Target, an N-acetyltransferase from Oxalobacteraceae (possibly one domain of the protein): MAELRVEIARSADMPDVLALYAEGGYTGGVASADRVFVARLGSELAGAVRLCPEGGTTMLRGMQVRARYQRMGVGRALLRACVPFLDAGVAYCLPYTHLVAFYEAAGFRVAGVDEIPEFLRRRLEGYLAEGQRLLAMRRGPGADGAS

Starting design, a 94-residue minibinder: MDEEEREDARRGIRIILRILKKIVRELRNNGSRMPDDEFREKISLFRDYVNFGLEHYSEHMSEEERREFLELRNDFLREVRREMRRRGLPPPPL

Computed backbone of the complex, before any changes:
């Protein structure tokens, strides 16, 4: 049986990541400064996520799990692998509203527009104007212990 | 080693070219009604994919792929310049 493995992406992983994002309709892209995590079952890429330095913060973006591997703990494994890197400072994400509990398990909490950087507020407002059901979440000092 | 690496790179190049084509098409077809923030975001996305492709794959590009890349960059710049003039916008931030 293939074991789920999560690693920081190497250059050889990136064509698979690009394919996953294209297949899933993810349009946020990739950048050279990103820290990308990949989840594999055997040789097959099951999912990926980006940690993106933006505005002195870390944005968690591009959490994508291939359809046939959904509900198998891939997203949770990716998120868990991110935690040591998220502990370095303040992090944000803009998840769909139905995913709040998923990100709360890693120490994110729902954040109001007055609790997020202006660049992120404008991004969120743009997505909401397009009809997307997203909200902002924040993780930072005290998040893992503050509940 | 080199053959497998070349094939991986060519697959990455083909995916990136597809993405870049979609961005140019969207800008051409919908650019006039994009909000300023969305317009700037499309510019950043295009730049990021071009830079990523050049950083990781440029030495493996065929002559045809290089030509297609150049044509897409030219198409992109033309559409951006048109919209920047119409909007009175400064160059995109770095």
């Amino acid at each position: 049986m293939a074991e789920l493995r999560v690693e920081i992406a190497r250059s050889a992983d990136m064509p698979d990541v690009l394919a996953l994002y294209a297949e899933g309709g993810y349009t946020g892209g990739v950048a050279s400064a990103d820290r990308v995590f990949v989840a594999r079952l055997g040789s097959e890429l099951a999912g990926a996520v980006r940690l993106c330095p933006e505005g002195g913060t870390t944005m968690l973006r591009g959490m994508q799990v291939r359809a046939r591997y959904q509900r198998m703990g891939v997203g949770r494994a990716l998120l868990r692998a991110c935690v040591p890197f998220l502990d370095a400072g303040v992090a944000y994400c803009l998840p769909y509203t139905h995913l709040v509990a998923f990100y709360e398990a890693a120490g994110f909490r729902v954040a109001g527009v007055d609790e997020i950087p202006e660049f992120l507020r404008r991004r969120l407002e743009g997505y909401l104007a397009e009809g997307q059901r997203l909200l902002a979440m924040r993780r930072g000092p005290g998040a893992d212990g503050a509940s | 080693m080199d053959e497998e690496e070349r094939e991986d790179a060519r697959r990455g190049i083909r995916i990136i070219l597809r993405i870049l084509k979609k961005i140019v098409r969207e800008l051409r077809n919908n650019g006039s009604r994009m909000p300023d923030d969305e317009f700037r975001e499309k510019i950043s996305l295009f730049r990021d994919y071009v830079n990523f492709g050049l950083e990781h794959y440029s030495e493996h590009m065929s002559e045809e792929e290089r030509r297609e890349f150049l044509e897409l960059r030219n198409d992109f710049l033309r559409e951006v310049r048109r919209e920047m003039r119409r909007r009175g916008l400064p160059p995109p931030p770095l």

All structures here are predicted, and every verdict on binding is computed from their interfaces rather than measured.

## Round 1: Ile15

The substitution p.Ile15Thr is disfavored by the calculation relative to the starting design. It places a smaller, more polar side chain in the binder's first helix. Neither sequence docks with confidence, so no contact can account for the difference, and the starting design remains the current lead.

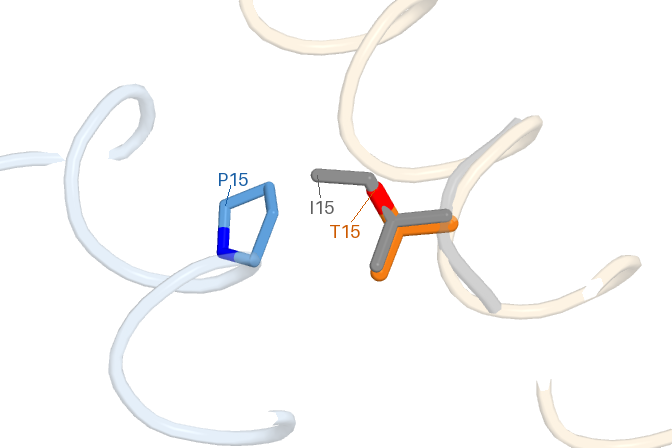
Close-up of p.Ile15Thr near target Pro15, with the old binder laid onto the new pose, the old side chain in gray, the new one in orange and target residues in blue. In every panel, a dashed line is a polar contact in that particular model; the text counts only contacts that most of the models share.

## Round 2: Tyr57

With p.Tyr57Glu, the binder scores below the current lead. An aromatic ring in the second helix gives way to a negative charge, but the placement on the target is uncertain both before and after, leaving the decline unexplained. Tyr57 stays.

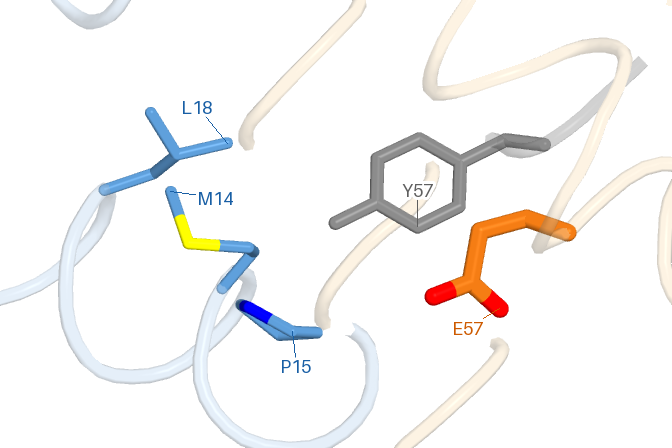
Close-up of p.Tyr57Glu with target Met14, Pro15 and Leu18.

## Round 3: Glu38

The p.Glu38Tyr variant is far more likely to bind, by the model. A confident pose emerges, in which Tyr38 of the second helix lies against Tyr127 and Glu130 on a target helix. The ring plausibly offers a broad packing surface, whereas a glutamate here would bring its negative charge close to that of Glu130. This variant becomes the current lead.

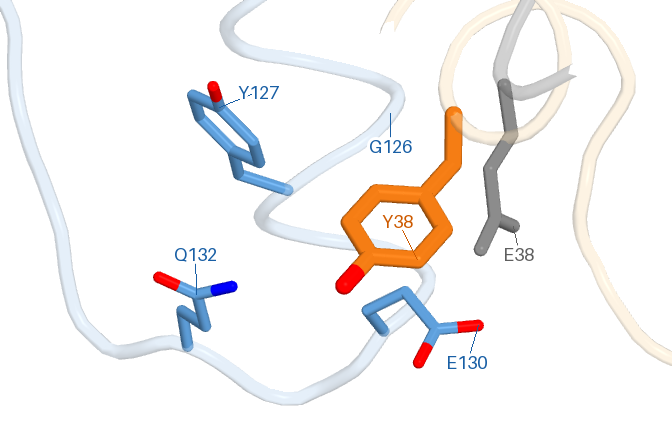
Close-up of p.Glu38Tyr with target Gly126, Tyr127, Glu130 and Gln132.

## Round 4: Arg11

The calculation strongly disfavors p.Arg11Gly. In the current lead, Arg11 of the first helix rests on target Pro15 and forms a salt bridge with target Asp16. Glycine has no side chain for either contact and tends to destabilize helices. The pose as a whole becomes uncertain, so the decline cannot be assigned to one interaction. Arg11 is retained.

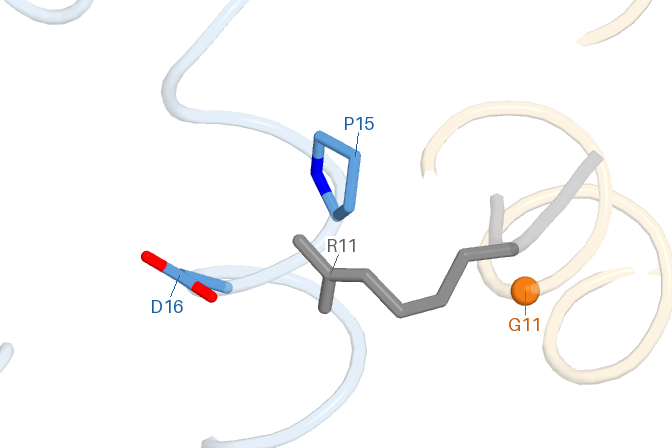
Close-up of p.Arg11Gly with target Pro15 and Asp16.

## Round 5: Arg11

At the same position, p.Arg11Asn scores far below the current lead. Asparagine is short and neutral, with neither arginine's reach toward target Pro15 nor its charge for target Asp16. The model again finds no reliable placement, which obscures whether those local differences are responsible. The substitution is dropped.

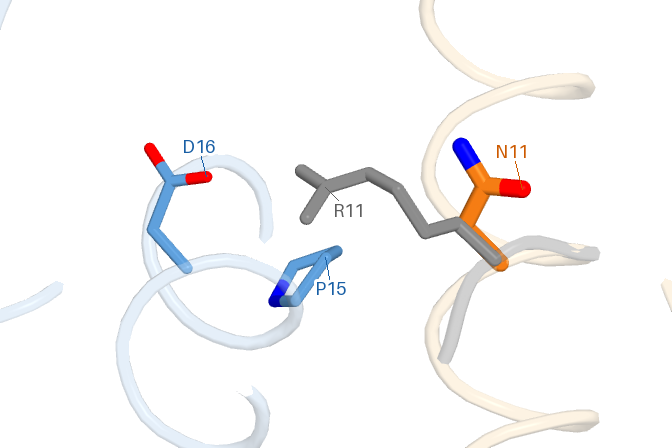
Close-up of p.Arg11Asn with target Pro15 and Asp16.

## Round 6: Tyr49

A binder carrying p.Tyr49Lys is much less likely to bind, by the model. Tyr49, in the second helix, covers target Leu18 and the loop residues Gly29 and Val30; with lysine, there is no longer a dependable pose. A flexible, charged side chain is probably a poor replacement for a flat ring on this largely nonpolar patch. Tyr49 is kept.

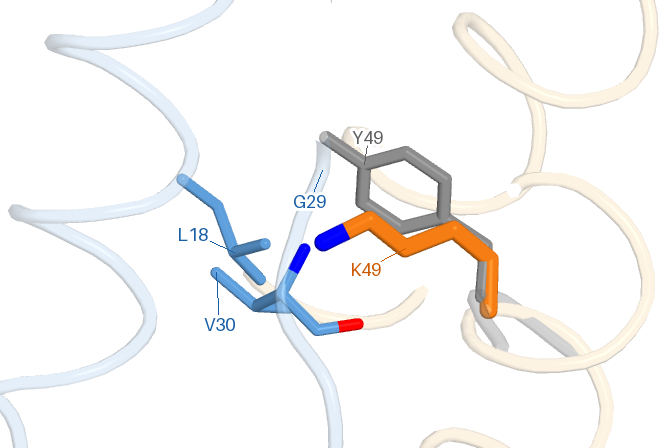
Close-up of p.Tyr49Lys with target Leu18, Gly29 and Val30, the variant laid onto the earlier design's pose.

## Round 7: Arg11

The substitution p.Arg11Lys is strongly disfavored by the calculation. Lysine preserves the positive charge and much of the length with which arginine meets target Asp16 and Pro15, yet confidence in the pose is lost. The contacts do not explain so large an effect from so conservative a change; the current lead may be only marginally docked and easy to disturb. It keeps Arg11.

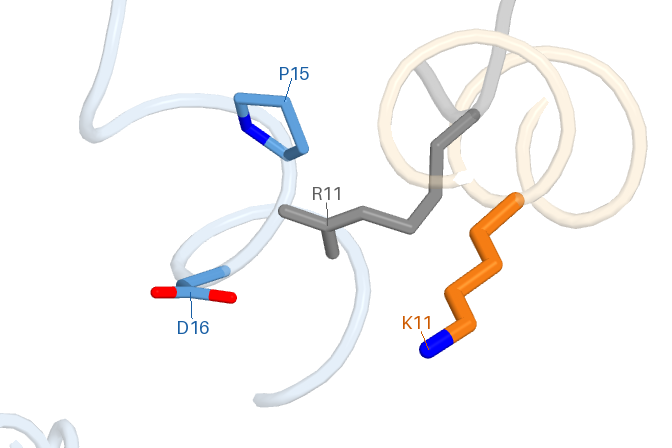
Close-up of p.Arg11Lys with target Pro15 and Asp16.

## Round 8: Asp37

The p.Asp37Gln variant scores about level with the current lead. Asp37, in the second helix, touches target Arg122 and forms a salt bridge with it, but also lies near the negative charge of target Glu125. Neutral glutamine contacts Arg122 and Gly126 of the target, shedding both the attraction and the repulsion. These changes may roughly cancel, and the substitution is not adopted.

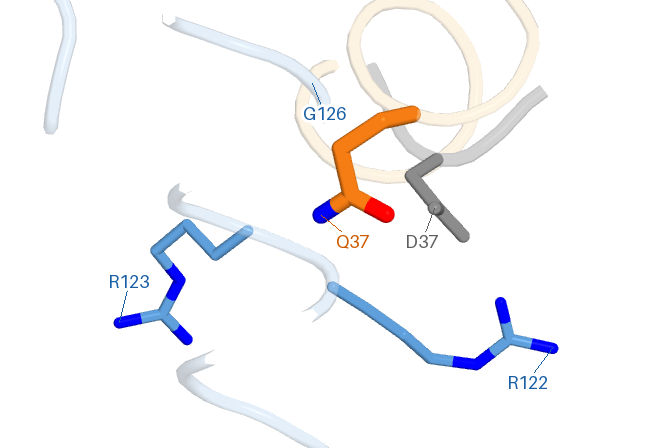
Close-up of p.Asp37Gln with target Arg122, Arg123 and Gly126.

## Round 9: Asp37

The calculation shows no real preference for or against p.Asp37Asn. Asparagine stays against target Arg122, trades the salt bridge for a hydrogen bond to that residue's backbone, and removes the like-charge pairing with target Glu125. Binder Tyr38 also gains contact with target Gly126. Both amides thus suggest that a charge at position 37 brings little net benefit. Asp37 remains.

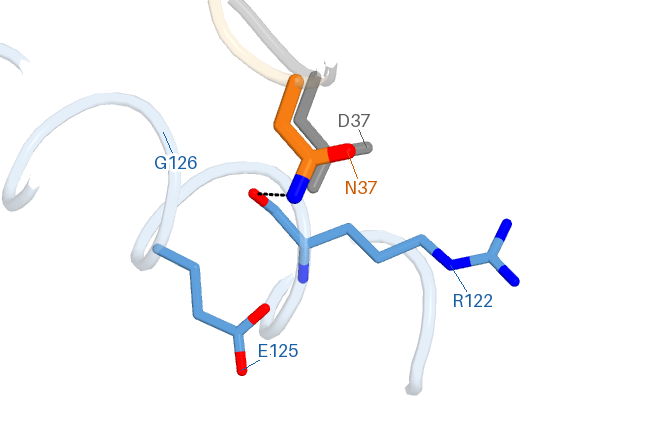
Close-up of p.Asp37Asn with target Arg122, Glu125 and Gly126.

## Round 10: Phe52

With p.Phe52Tyr, the design scores above the current lead. Phe52 of the second helix sits on target Met14 and Val30, and tyrosine keeps both contacts while extending along the target loop to Ala31 and Ser32. In addition, binder His56 gains a hydrogen bond to target Ser32, and binder Tyr38 meets target Gly126.

The added hydroxyl may suit the boundary between a nonpolar patch and a more polar loop, although no hydrogen bond is seen for the hydroxyl itself. Tyr52 joins Tyr38 in the current lead.

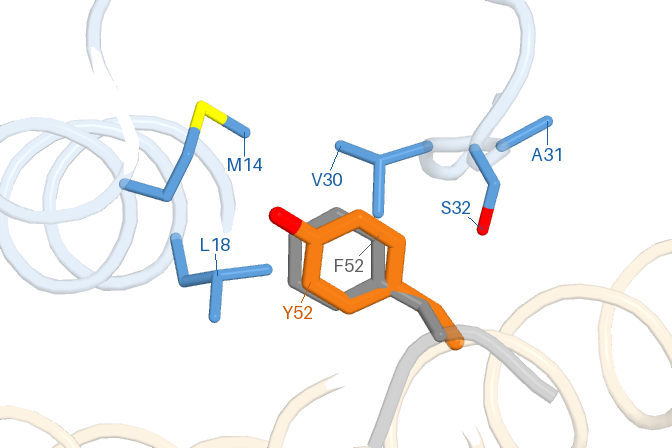
Close-up of p.Phe52Tyr with target Met14, Leu18, Val30, Ala31 and Ser32.

## Round 11: Leu45

The substitution p.Leu45Asp is favored by the calculation. Leu45, in the second helix, lies against Thr27 and Gly28 of the target loop. Aspartate instead sits on Gly28 and Gly29 and forms a hydrogen bond to the Gly29 backbone. Target Thr27 acquires other partners, as binder Lys22 and Ile23 pack against it and binder Lys42 hydrogen-bonds to it.

Glycines leave their backbone accessible, so this loop probably rewards a short hydrogen-bond acceptor more than a bulky hydrocarbon. The new contacts around Thr27 may contribute as well. Asp45 is carried forward with Tyr38 and Tyr52.

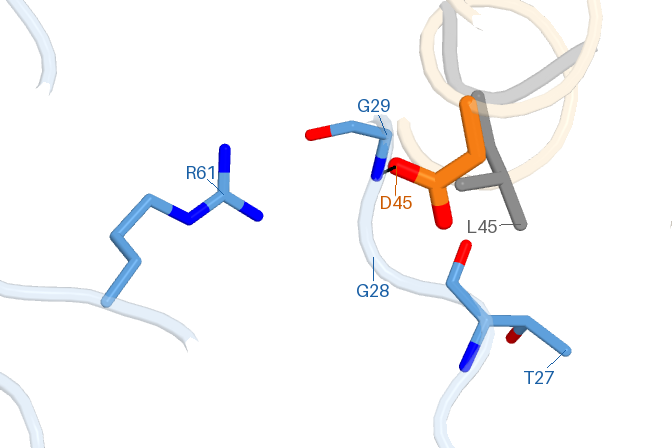
Close-up of p.Leu45Asp with target Thr27, Gly28, Gly29 and Arg61.

## Round 12: Tyr49

By the model, p.Tyr49Ala makes binding far less likely. In the current lead, Tyr49 spans target Leu18, Gly28, Gly29 and Val30 and hydrogen-bonds to the Gly28 backbone. Alanine only grazes Gly29. The loss spreads: binder Ile19 leaves target Ala22, and binder Asp45 gives up its packing and hydrogen bond with Gly29, bonding to target Thr27 instead.

Together with the lysine result, this suggests that the tyrosine both covers the patch and holds its neighbors in register with the loop. Tyr49 stays.

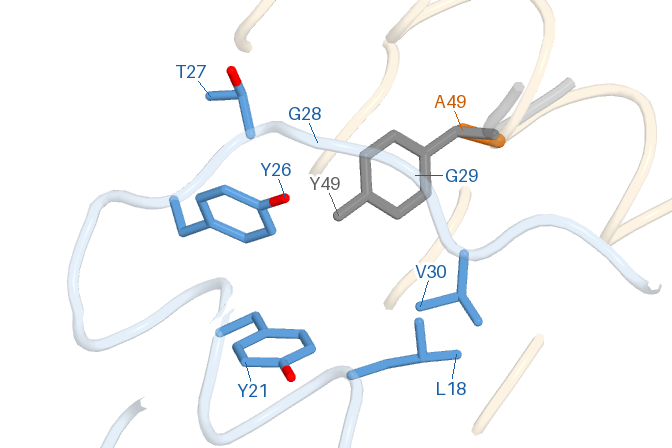
Close-up of p.Tyr49Ala with target Leu18, Tyr21 and the loop from Tyr26 to Val30.

## Round 13: Tyr38

The p.Tyr38Asp variant scores far below the current lead. Tyr38 contacts target Gly126, Tyr127 and Glu130; aspartate keeps Gly126 and Glu130, but loses Tyr127 and sets a negative charge beside Glu130. Binder Pro35 also parts from target Ala129, and binder Tyr52 from target Ala31. A new salt bridge from binder Glu41 to target Arg61, and relief of the repulsion between binder Asp37 and target Glu125, evidently do not compensate.

Both acidic residues seen at position 38 fare much worse than tyrosine, consistent with a site that prefers a neutral ring. The substitution is discarded.

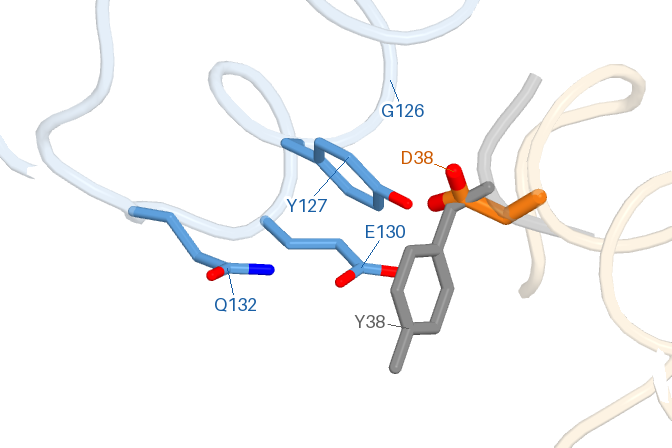
Close-up of p.Tyr38Asp with target Gly126, Tyr127, Glu130 and Gln132.

## Round 14: Lys22

Introducing p.Lys22Arg leaves the likelihood of binding essentially unchanged, by the model. Like lysine, arginine reaches from the first helix to lie against target Thr27, and it adds a hydrogen bond to the backbone of target Ala22. That bond brings no evident gain, perhaps because it competes with water. The current lead keeps Lys22.

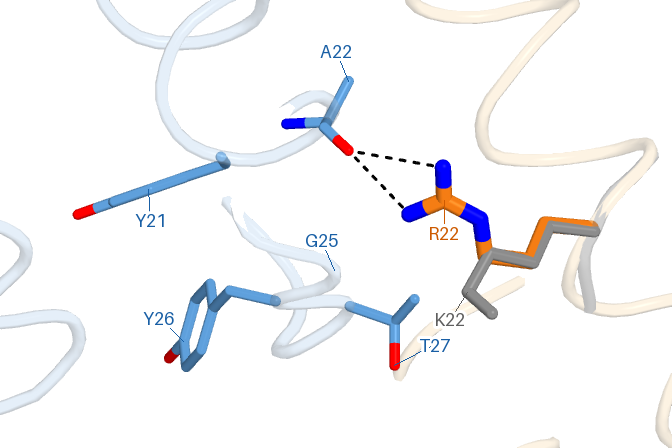
Close-up of p.Lys22Arg with target Tyr21, Ala22, Gly25, Tyr26 and Thr27.

## Round 15: Leu77

The substitution p.Leu77Arg is neither favored nor disfavored by the calculation. Position 77 lies in the binder's third helix, and neither residue makes a persistent contact with the target, which probably explains the indifference. The result says little about effects on the binder's own stability. Leu77 is retained.

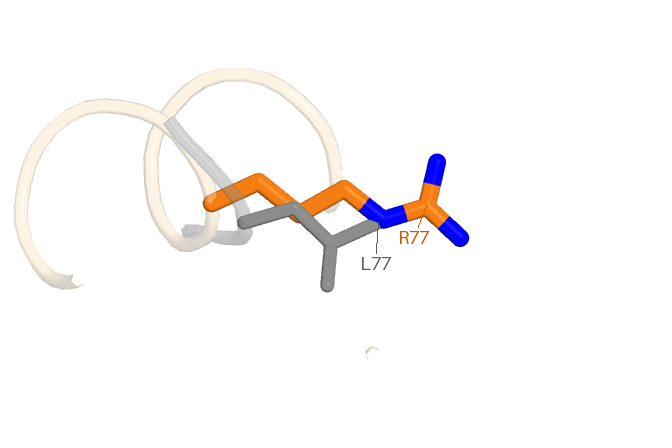
Close-up of p.Leu77Arg, with no target residue near enough to be drawn.

## Round 16: Arg18

With p.Arg18Ile, the binder scores much the same as the current lead. Arg18 of the first helix only brushes target Ala22, and isoleucine makes no lasting contact. Binder Lys22 also slips off target Thr27, and binder Glu26 comes near the like charge of target Glu130, without a clear penalty. Position 18 appears peripheral, and the change is not kept.

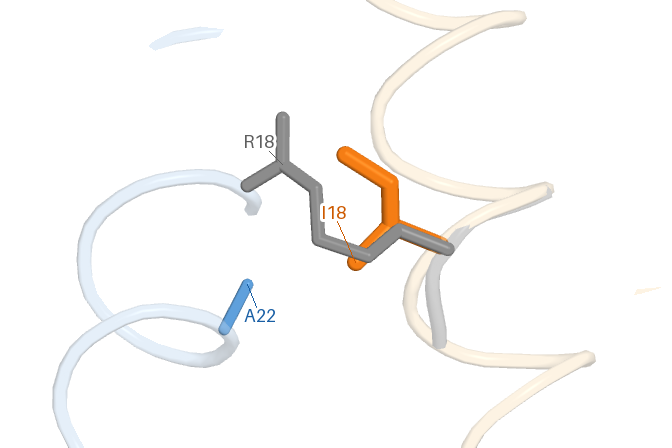
Close-up of p.Arg18Ile with target Ala22.

## Round 17: Arg11

Applied to the current lead, p.Arg11Lys scores on a par with it. Lysine reproduces both the packing on target Pro15 and the salt bridge with target Asp16. The same substitution was strongly disfavored in round 7, before Tyr52 and Asp45 were present. A plausible reading is that better contacts along the target loop now hold the pose, making it less sensitive to position 11. Arg11 stays.

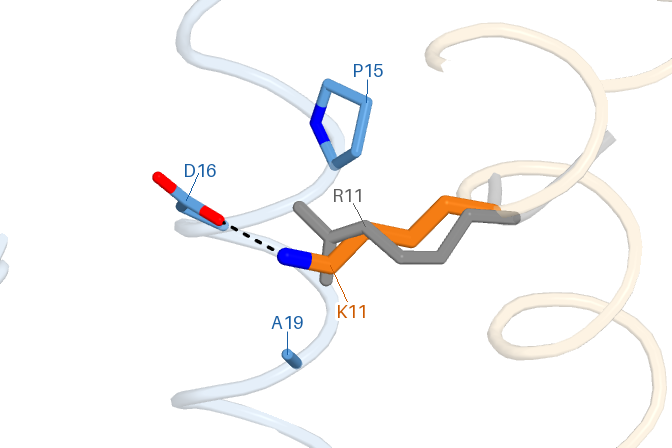
Close-up of p.Arg11Lys with target Pro15, Asp16 and Ala19.

## Round 18: Arg11

The calculation rates p.Arg11Ile about equal to the current lead. Isoleucine still rests on target Pro15 but cannot form the salt bridge with target Asp16, and binder Glu26 again approaches target Glu130. The salt bridge therefore looks dispensable in this background, and the earlier losses at position 11 more likely reflect a fragile pose than a strict need for arginine. The current lead is unchanged.

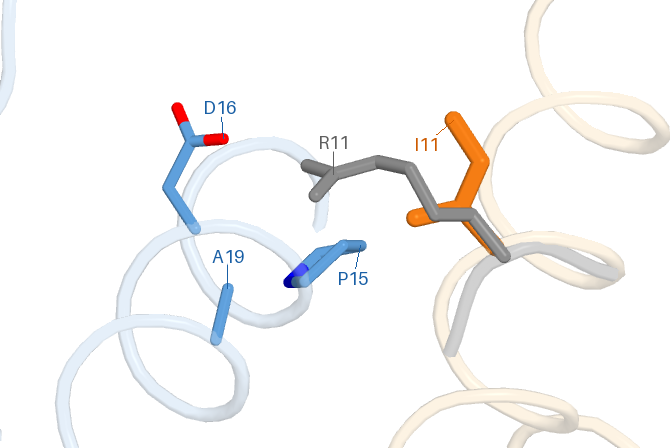
Close-up of p.Arg11Ile with target Pro15, Asp16 and Ala19.

## The resulting design

The best design overall is p.Glu38Tyr + p.Leu45Asp + p.Phe52Tyr. It scores far above the starting design and has a confidently predicted interface.

Its sequence: MDEEEREDARRGIRIILRILKKIVRELRNNGSRMPDDYFREKISDFRDYVNYGLEHYSEHMSEEERREFLELRNDFLREVRREMRRRGLPPPPL

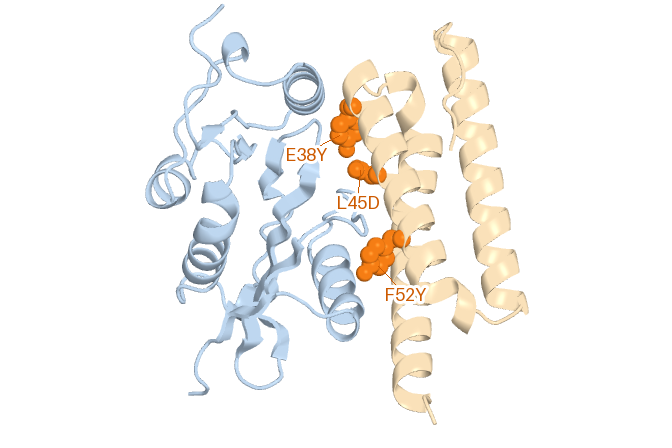
The whole final complex, with the target in pale blue, the binder in pale orange and the side chains that differ from the start as orange spheres.

## What the predictions favor

The predictions favor a binder whose second helix bridges two target surfaces, the helix from Arg122 to Glu130 and the loop from Thr27 to Ser32. Against the target helix, binder position 38 does best with tyrosine, packed on Gly126, Tyr127 and Glu130. Along the loop, the model prefers a short acceptor, aspartate, at binder position 45 for the Gly29 backbone. It also prefers tyrosine at binder position 49, over Leu18 and Gly28 to Val30, and at 52, reaching from Met14 to Ser32.

Supporting contacts include a salt bridge from binder Glu41 to target Arg123, and hydrogen bonds from binder Lys42 to target Thr27 and from binder Glu55 and His56 to target Ser32. From the first helix, Ile15, Ile16 and Ile19 cover target Leu18, Ala19 and Ala22. None of these is varied in a confidently docked design, so their individual importance is uncertain.

Binder positions 18, 22, 37 and 77 tolerate the replacements tried, as does position 11 once Asp45 and Tyr52 are in place, and the extra hydrogen bonds from positions 22 and 37 bring no computed gain. The predictions argue most strongly against an acidic residue at binder position 38, beside target Glu130, and against replacing the ring at binder position 49 with a small or positively charged side chain.